Q: Which residue stands out at this binding site?

A: An arginine of the target, which the binder meets with hydrophobic packing, hydrogen bonds and a salt bridge all at once.

Q: The target is a winged helix-turn-helix transcriptional regulator from Ferrovibrio: MSGDKTTHNGTGDTLGVFNLQDAPGHLLRRCQQLAVDLYTAEVGSNGLTPRQFALLLAIYQKSGISQVDLVRQTGIDRSTVAEMVARLIKRGLLIRQRTESDRRTNALAVTPEGERQLRAAQPGVARAQDRILDPLPAGKREEFITLLRQLVDTLEARP

The starting design is a helical minibinder of 88 residues: SEEEDSDEDLSPEEKEELYQTLLDMMYELMKDFEKKKGIKVSEKAKKAMEADVKEAYKKGGLPRFMRKFGKFDEYLEEYLKSLYKLSQ

In silico complex, binder last:
């Protein structure tokens, strides 16, 4: 490779001027990890993970929700939802209920133990959510949530 | 630092639950496909899907089957189209 060309992408020195610190994907990745750290600090590591809490909560709020609707509602991919559901049933936090109209499909419901664990985690989850927003000016927090929701709704609708 | 369930660490009991859960998921996905495409998948094609999931269970390939058809919409659509052709 010649010494006057330091990149193979056919663009001048685009690598040298790329601002990683302001790149949305980079920032989102860092924020996601920080949010998980705050969750762990407030809820602990011995109970429900963030995704398990979200999944159980979604089922608790709509007993009988389908797994396809769980994927849509939580944004957790289909293979992960299926695995999580199976593990949570084995742990006794979820139960599958066969409907009389279709023996090949099941409704999901949270068990009493699942509800107990949701209620035990919920205060820590709430504190973690507050801590995510604490660095932002109070007047900007609702706008920030709105923009995040817009990104999620718009980007997920494309596939 | 994030604790995630691993599909490589399933106990035999968790594996059996995963098999049933995946069957339910695949039927739900078939119903969604029928609605979107305005078609009906035959009982013969549904049994072919069940056999595929059962074969993956027997071979210890449920996590691979689930990831392939649970993540990649192109593969899911191609798979469901192949089942639809069986229904013709």
């Amino acid at each position: 490779m010649s010494g006057d060309k330091t990149t193979h992408n056919g663009t001048g020195d685009t690598l040298g001027v790329f601002n990683l610190q302001d790149a949305p994907g980079h920032l989102l990745r860092r924020c996601q990890q920080l949010a998980v750290d705050l969750y762990t600090a407030e809820v602990g590591s011995n109970g429900l993970t963030p995704r398990q809490f979200a999944l159980l909560l979604a089922i608790y709020q709509k007993s009988g929700i389908s797994q396809v609707d769980l994927v849509r509602q939580t944004g957790i991919d289909r293979s992960t939802v299926a695995e999580m559901v199976a593990r949570l049933i084995k742990r006794g936090l979820l139960i599958r209920q066969r409907t009389e109209s279709d023996r090949r499909t099941n409704a999901l419901a949270v068990t009493p133990e699942g509800e107990r664990q949701l209620r035990a985690a919920q205060p820590g989850v709430a504190r973690a959510q507050d801590r995510i927003l604490d660095p932002l000016p109070a007047g900007k927090r609702e706008e920030f949530i709105t923009l995040l929701r817009q990104l999620v709704d718009t980007l997920e609708a494309r596939p | 630092s994030e604790e995630e369930d691993s599909d490589e660490d399933l106990s035999p009991e968790e594996k059996e639950e995963l098999y049933q859960t995946l069957l339910d998921m695949m039927y739900e996905l078939m119903k969604d496909f029928e609605k979107k495409k305005g078609i009906k998948v035959s009982e013969k094609a549904k049994k072919a899907m069940e056999a595929d999931v059962k074969e993956a269970y027997k071979k210890g390939g449920l996590p691979r089957f689930m990831r392939k058809f649970g993540k990649f919409d192109e593969y899911l659509e191609e798979y469901l189209k192949s089942l639809y052709k069986l229904s013709q």

How should I read the comparisons?

A: Each step makes two substitutions in the template, the best binder so far, and is judged against it. The structures and binding effects are all computed, and only experiments could confirm them.

Q: What happens with D5T and D9W, in the binder's opening loop?

A: The pair is predicted to be harmful. Asp5 rests against target Arg87, while Asp9 only grazes it. Removing two negative charges near an arginine may cost some attraction, but the variant has no reliable bound model to check.

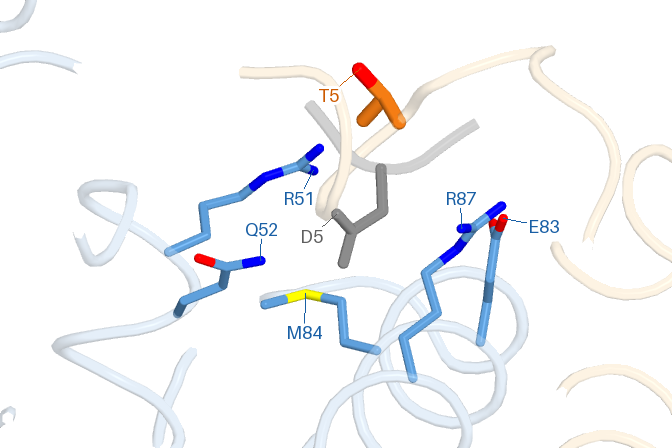
D5T overlaid on the template's pose near target Glu83 and Arg87, with the old side chain gray, the new one orange and target residues blue. In every panel, a dashed line is a polar contact in that particular model; the description keeps to bonds found in a majority of the models.

Q: What about Q20R with K71G?

A: This step looks harmless, scoring level with the template, which stays. Position 20, in helix 1, skims target Arg96 as either residue. Glycine loses the contact that loop residue Lys71 makes with target Asp77. Elsewhere, helix 1 sheds some packing while the opening loop gains polar contacts, so the effects may cancel.

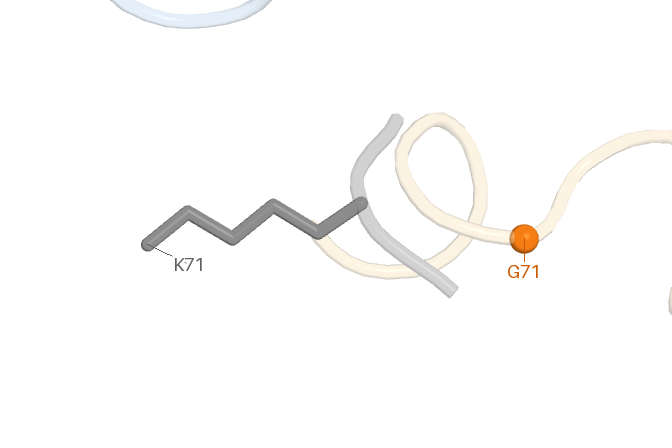
K71G, with the old binder overlaid on the new pose and no target residue near enough to draw.

Q: And D5A with L76K?

A: That variant scores below the template. Alanine removes the carboxylate beside target Arg87, and lysine puts a positive charge in helix 4, where Leu76 brushes target Arg78. Either could suit these arginines poorly, though the new binding position is uncertain.

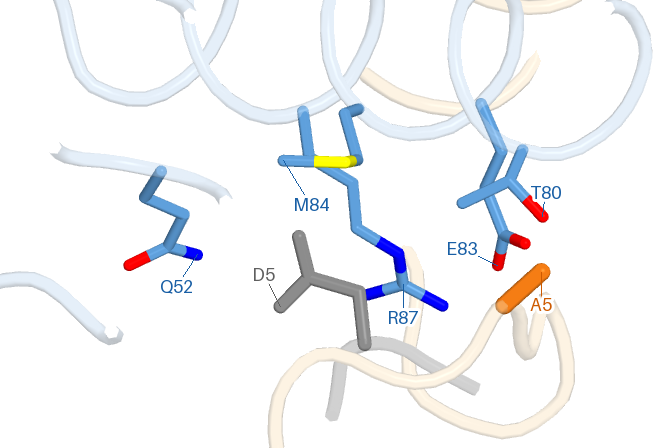
D5A overlaid on the template's pose, near target Glu83, Met84 and Arg87.

Q: How do D5I and L29R fare?

A: They are predicted to be very harmful. Besides Asp5, the binder gives up Leu29, which lies against target Val68 and Arg78 from helix 1. Arginine there would plausibly trade hydrophobic packing for repulsion, but no dependable complex emerges to show it.

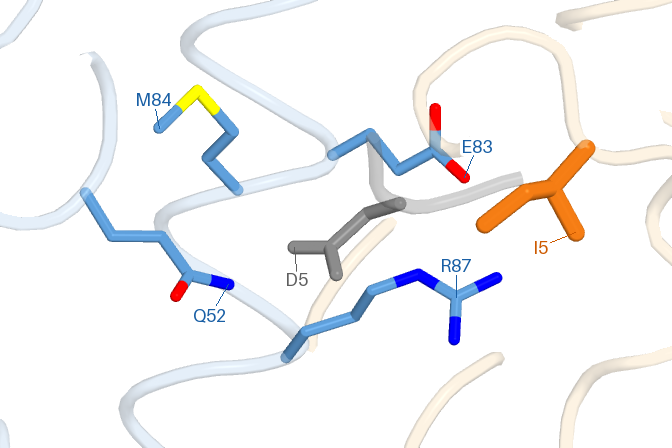
D5I overlaid on the template's pose, near target Gln52, Glu83 and Arg87.

Q: What do E17T and T21E do in helix 1?

A: They score far below the template. Glu17 touches target Ala86 and Ile89 and pairs with Arg96. Thr21 sits against target Ala82 and Val85, with hydrogen bonds to Gln67 and Arg96. The variant cannot be placed reliably, perhaps because a long, charged glutamate fits that hydrophobic patch badly.

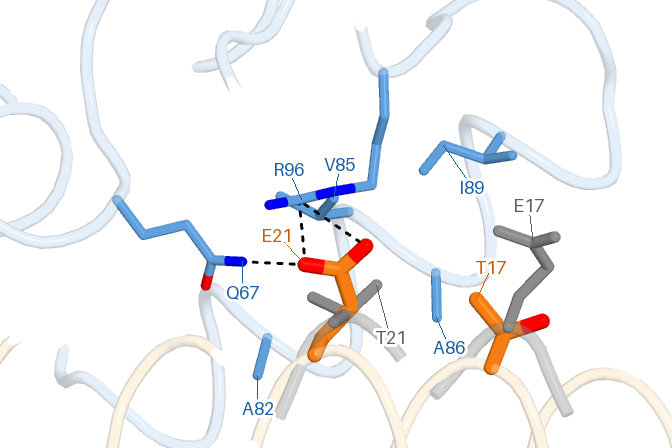
T21E and E17T beside target Ala82, Val85, Ile89 and Arg96.

Q: Further along that helix, what about E28L and L29F?

A: The prediction is that they are harmful. Glu28 hydrogen-bonds to the backbone of target Gln67 and Val68, which a leucine side chain cannot do, and phenylalanine needs more room than Leu29. Without a trustworthy pose, both explanations stay open.

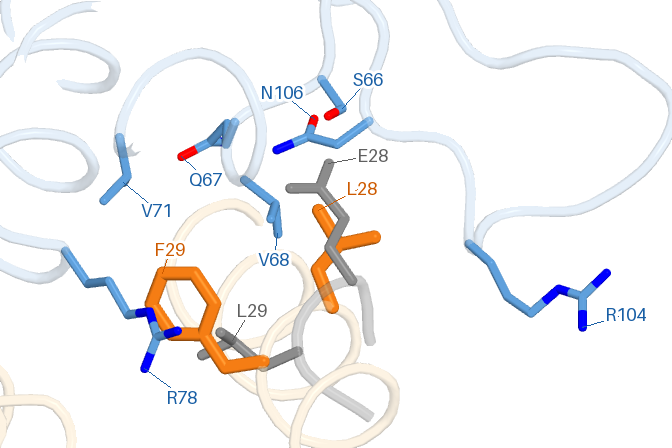
E28L and L29F beside target Gln67, Val68 and Arg78.

Q: How does D5Q with E43F compare?

A: It scores far below the template. Glu43, in helix 2, forms a salt bridge with target Arg104, and Asp5 lies by target Arg87. The variant's contacts are unresolved, but losing two acids probably makes it a poorer match for this basic surface.

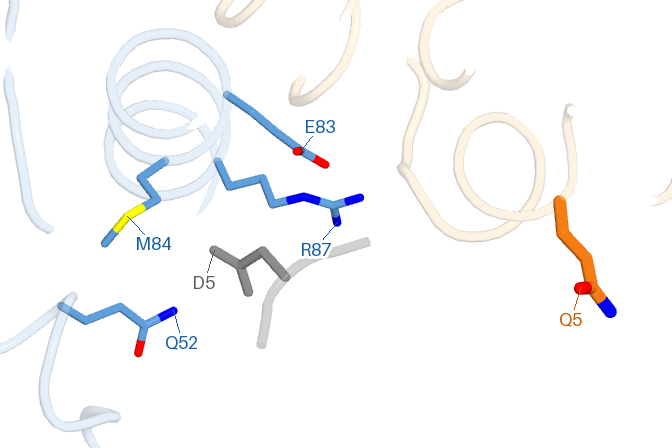
D5Q overlaid on the template's pose, near target Met84 and Arg87.

Q: What comes of T21V with F72N?

A: This pair is predicted to be very helpful, and it becomes the template. Val21 keeps the backbone hydrogen bond to target Gln67, gives up the bond to Arg96, and extends its packing from Ala82 and Val85 to Ala86. Valine is shaped like threonine with a methyl replacing the hydroxyl, which likely suits this nonpolar patch. Loop position 72 only skims target Arg78 before and after, although its contribution cannot be separated out.

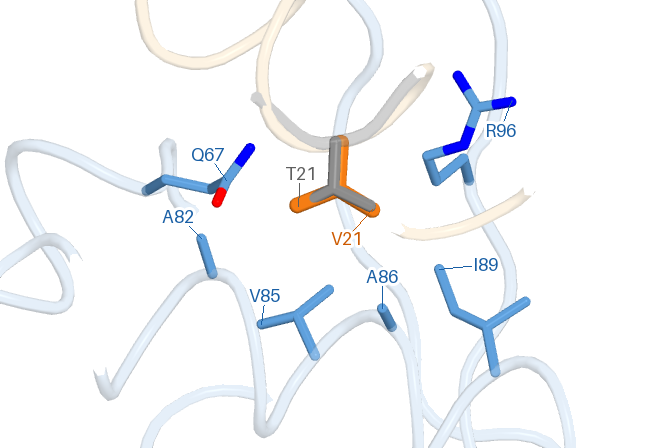
T21V beside target Gln67, Ala82, Val85 and Ala86.

Q: On that template, what about E28Q and L29R?

A: Together they score far lower, with no clear binding position. Glutamine lacks the charge that probably strengthens Glu28's hydrogen bonds to the target backbone, and Arg29 again puts a positive charge where leucine meets target Arg78.

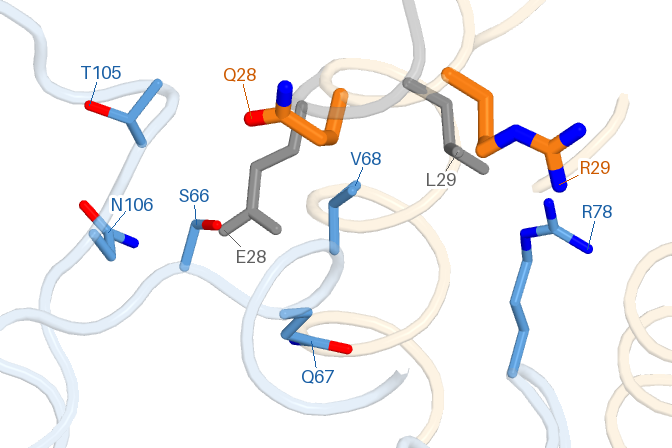
E28Q and L29R beside target Ser66, Gln67, Val68 and Arg78.

Q: And K46Y with P63R?

A: The variant scores above the template, so both substitutions carry forward. In helix 2, Lys46 holds a positive charge close to target Arg104, whereas tyrosine packs against it. In helix 3, Pro63 has no lasting contact, whereas arginine forms a salt bridge with target Glu83, despite the nearby Arg87. Relieved repulsion, the new ion pair or both may account for the gain.

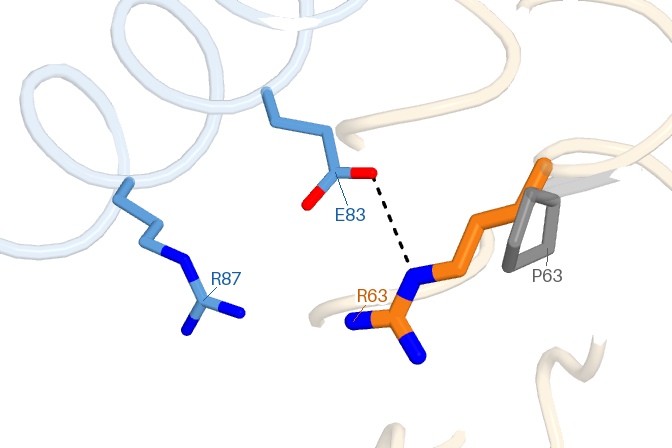
P63R beside target Glu83 and Arg87.

Q: What is the effect of M25F and F69P?

A: They are predicted to be very harmful. Phe25 keeps methionine's contacts with target Gln67 and Arg78 and adds Val68. In helix 3, however, binder positions 69 and 70 both lose their backbone hydrogen bonds to target Arg78, and Leu29 loses its packing there. Proline constrains the backbone and lacks an amide hydrogen, making it the likelier cause.

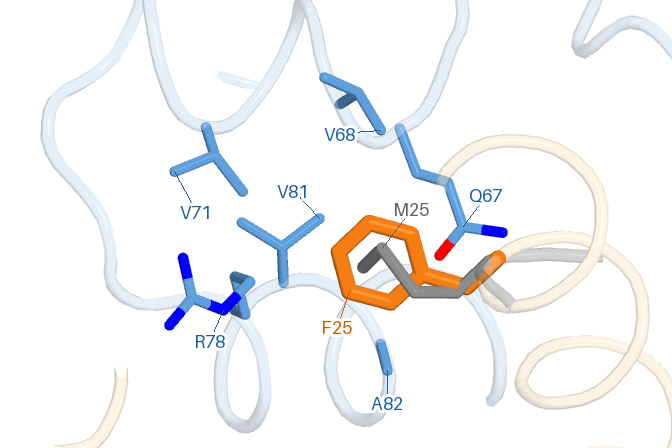
M25F beside target Gln67, Val68 and Arg78.

Q: How about Y27D with E28Y?

A: This step scores below the template. Asp27 adds a salt bridge to tyrosine's contact with target Arg104 and hydrogen-bonds to Thr105, but approaches the target's negative Asp102. Tyr28 bonds to the target backbone at Asn106 instead of Gln67 and Val68. The new contacts apparently fail to make up for the repulsion or the lost glutamate bonds.

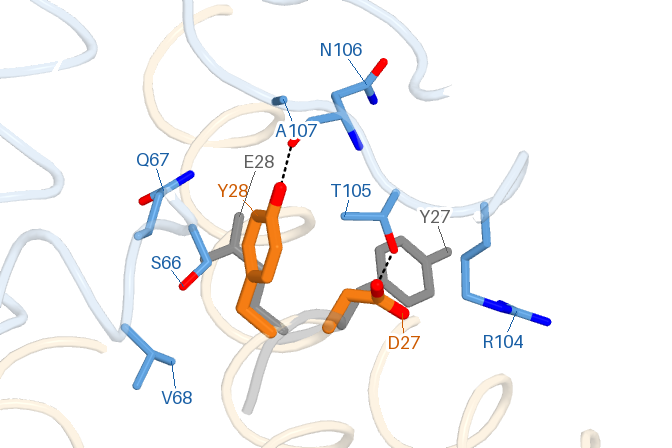
E28Y and Y27D beside target Gln67, Val68, Arg104 and Asn106.

Q: Where do L29F and L76R land?

A: Below the template, so they are predicted to be harmful. Both leucines lie against target Arg78. Phe29 keeps that contact but loses target Val68, while Arg76 brings a like charge close. The backbone hydrogen bonds from binder residues 69 and 70 also disappear, suggesting a disturbed fit around target Arg78.

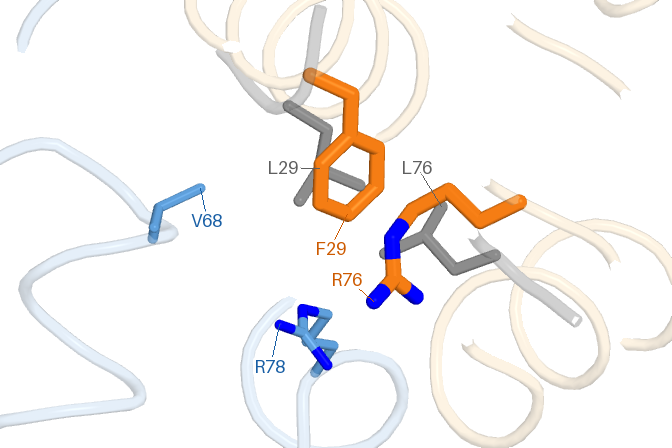
L29F and L76R beside target Val68 and Arg78.

Q: What about E43D and F69Y?

A: They are predicted to be harmless, with no clear gain, so the template stays. The shorter acid still pairs with target Arg104, and Tyr69 retains the backbone hydrogen bond to target Arg78. Binder Gly70 loses its own bond, perhaps offset by a salt bridge from Lys71 to target Asp77.

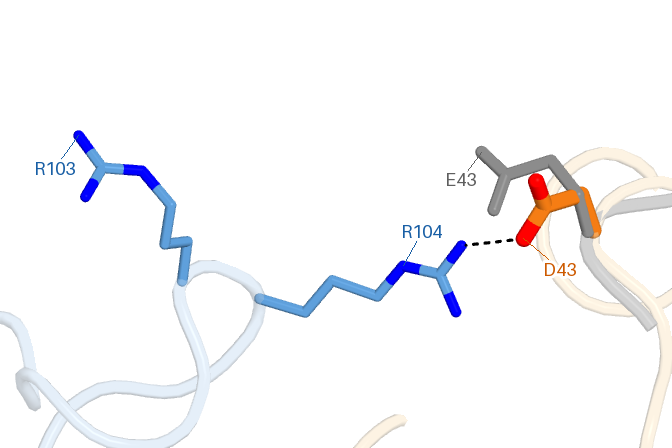
E43D beside target Arg103 and Arg104.

Q: And M25F with Y46F?

A: The variant scores about the same and is not kept. Phe25 spreads beyond methionine's contacts to target Val68, Val81 and Ala82, while Phe46 rests on target Arg104 as tyrosine does. The contacts do not explain why the extra packing brings no gain.

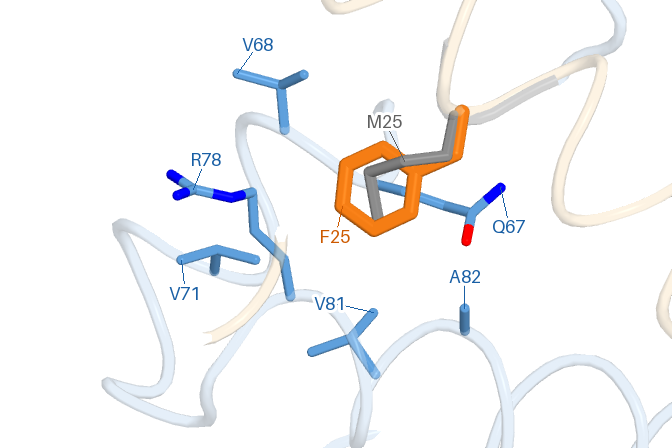
M25F beside target Val68, Val81 and Ala82.

Q: What do L18I and K47Q change?

A: They come out harmless, and the template is unchanged. Leu18 contacts target Glu83 and Ala86, whereas isoleucine hardly reaches Ala86. Gln47 removes a positive charge near target Arg104. Lost packing and eased repulsion may balance.

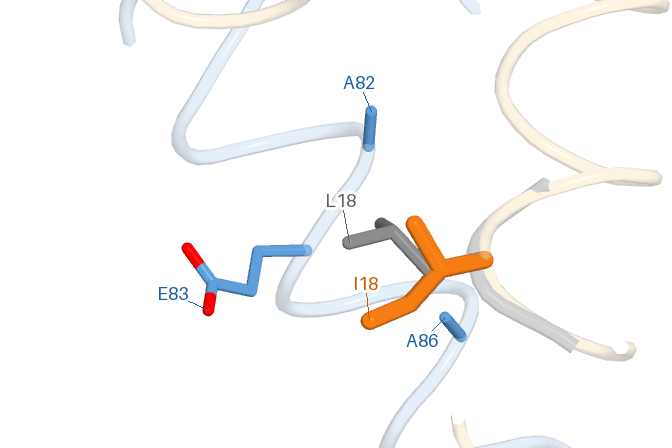
L18I beside target Ala82, Glu83 and Ala86.

Q: How does E17I with M25F fare?

A: It is predicted to be helpful and becomes the template. Glu17, by now without its salt bridge, touches target Ala86 and Ile89. Isoleucine offers them a nonpolar surface and also reaches target Lys90. Phe25 adds target Val68 and Ala82 to methionine's contacts, and binder Gln20 gains a hydrogen bond to target Arg96. Since M25F brings no net gain in its other pairings, Ile17 may matter more, but neither appears alone.

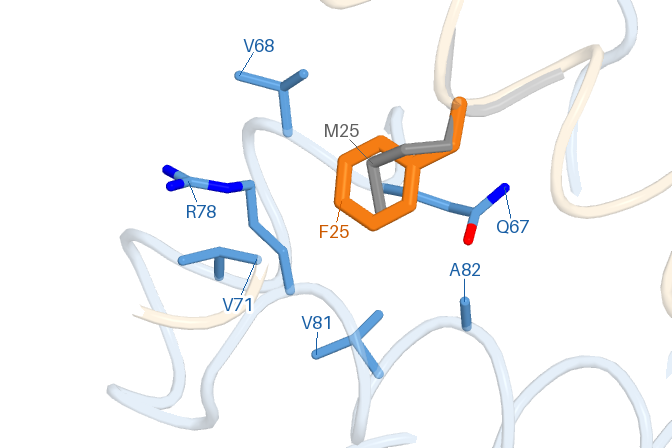
M25F beside target Gln67, Val68, Arg78 and Ala82.

Q: Which design is best overall?

A: This one, which carries E17I, T21V, M25F, K46Y, P63R and F72N. It scores far above the start, and its interface is confidently predicted.

Its sequence is: SEEEDSDEDLSPEEKEILYQVLLDFMYELMKDFEKKKGIKVSEKAYKAMEADVKEAYKKGGLRRFMRKFGKNDEYLEEYLKSLYKLSQ

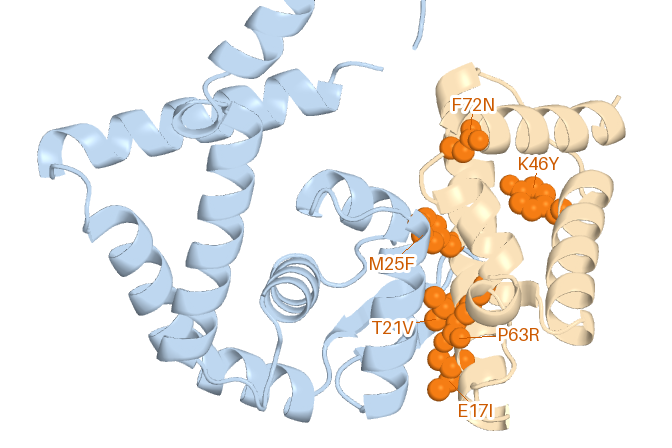
The whole final complex, with the target pale blue, the binder pale orange and side chains that differ from the start as orange spheres.

Q: What does this target want from a binder?

A: The predictions favor a hydrophobic face on helix 1. Ile17 and a compact Val21 cover the target helix from Ala82 to Lys90, while Phe25 and Leu29 meet target Val68 and Arg78. Methionine also serves at position 25.

Around that face, they favor acids: Glu28 for the target backbone at Gln67 and Val68, Asp24 for target Arg96, Asp73 for target Arg78, and glutamate or aspartate at 43 for target Arg104. An aromatic ring at 46 and an arginine at 63, opposite target Glu83, are favored as a pair.

Because substitutions come in twos, the warnings are inferences. The predictions argue against charge at binder position 21, arginine or phenylalanine at 29, positive charge at 76, proline at 69, and removing the acids at 5, 28 or 43.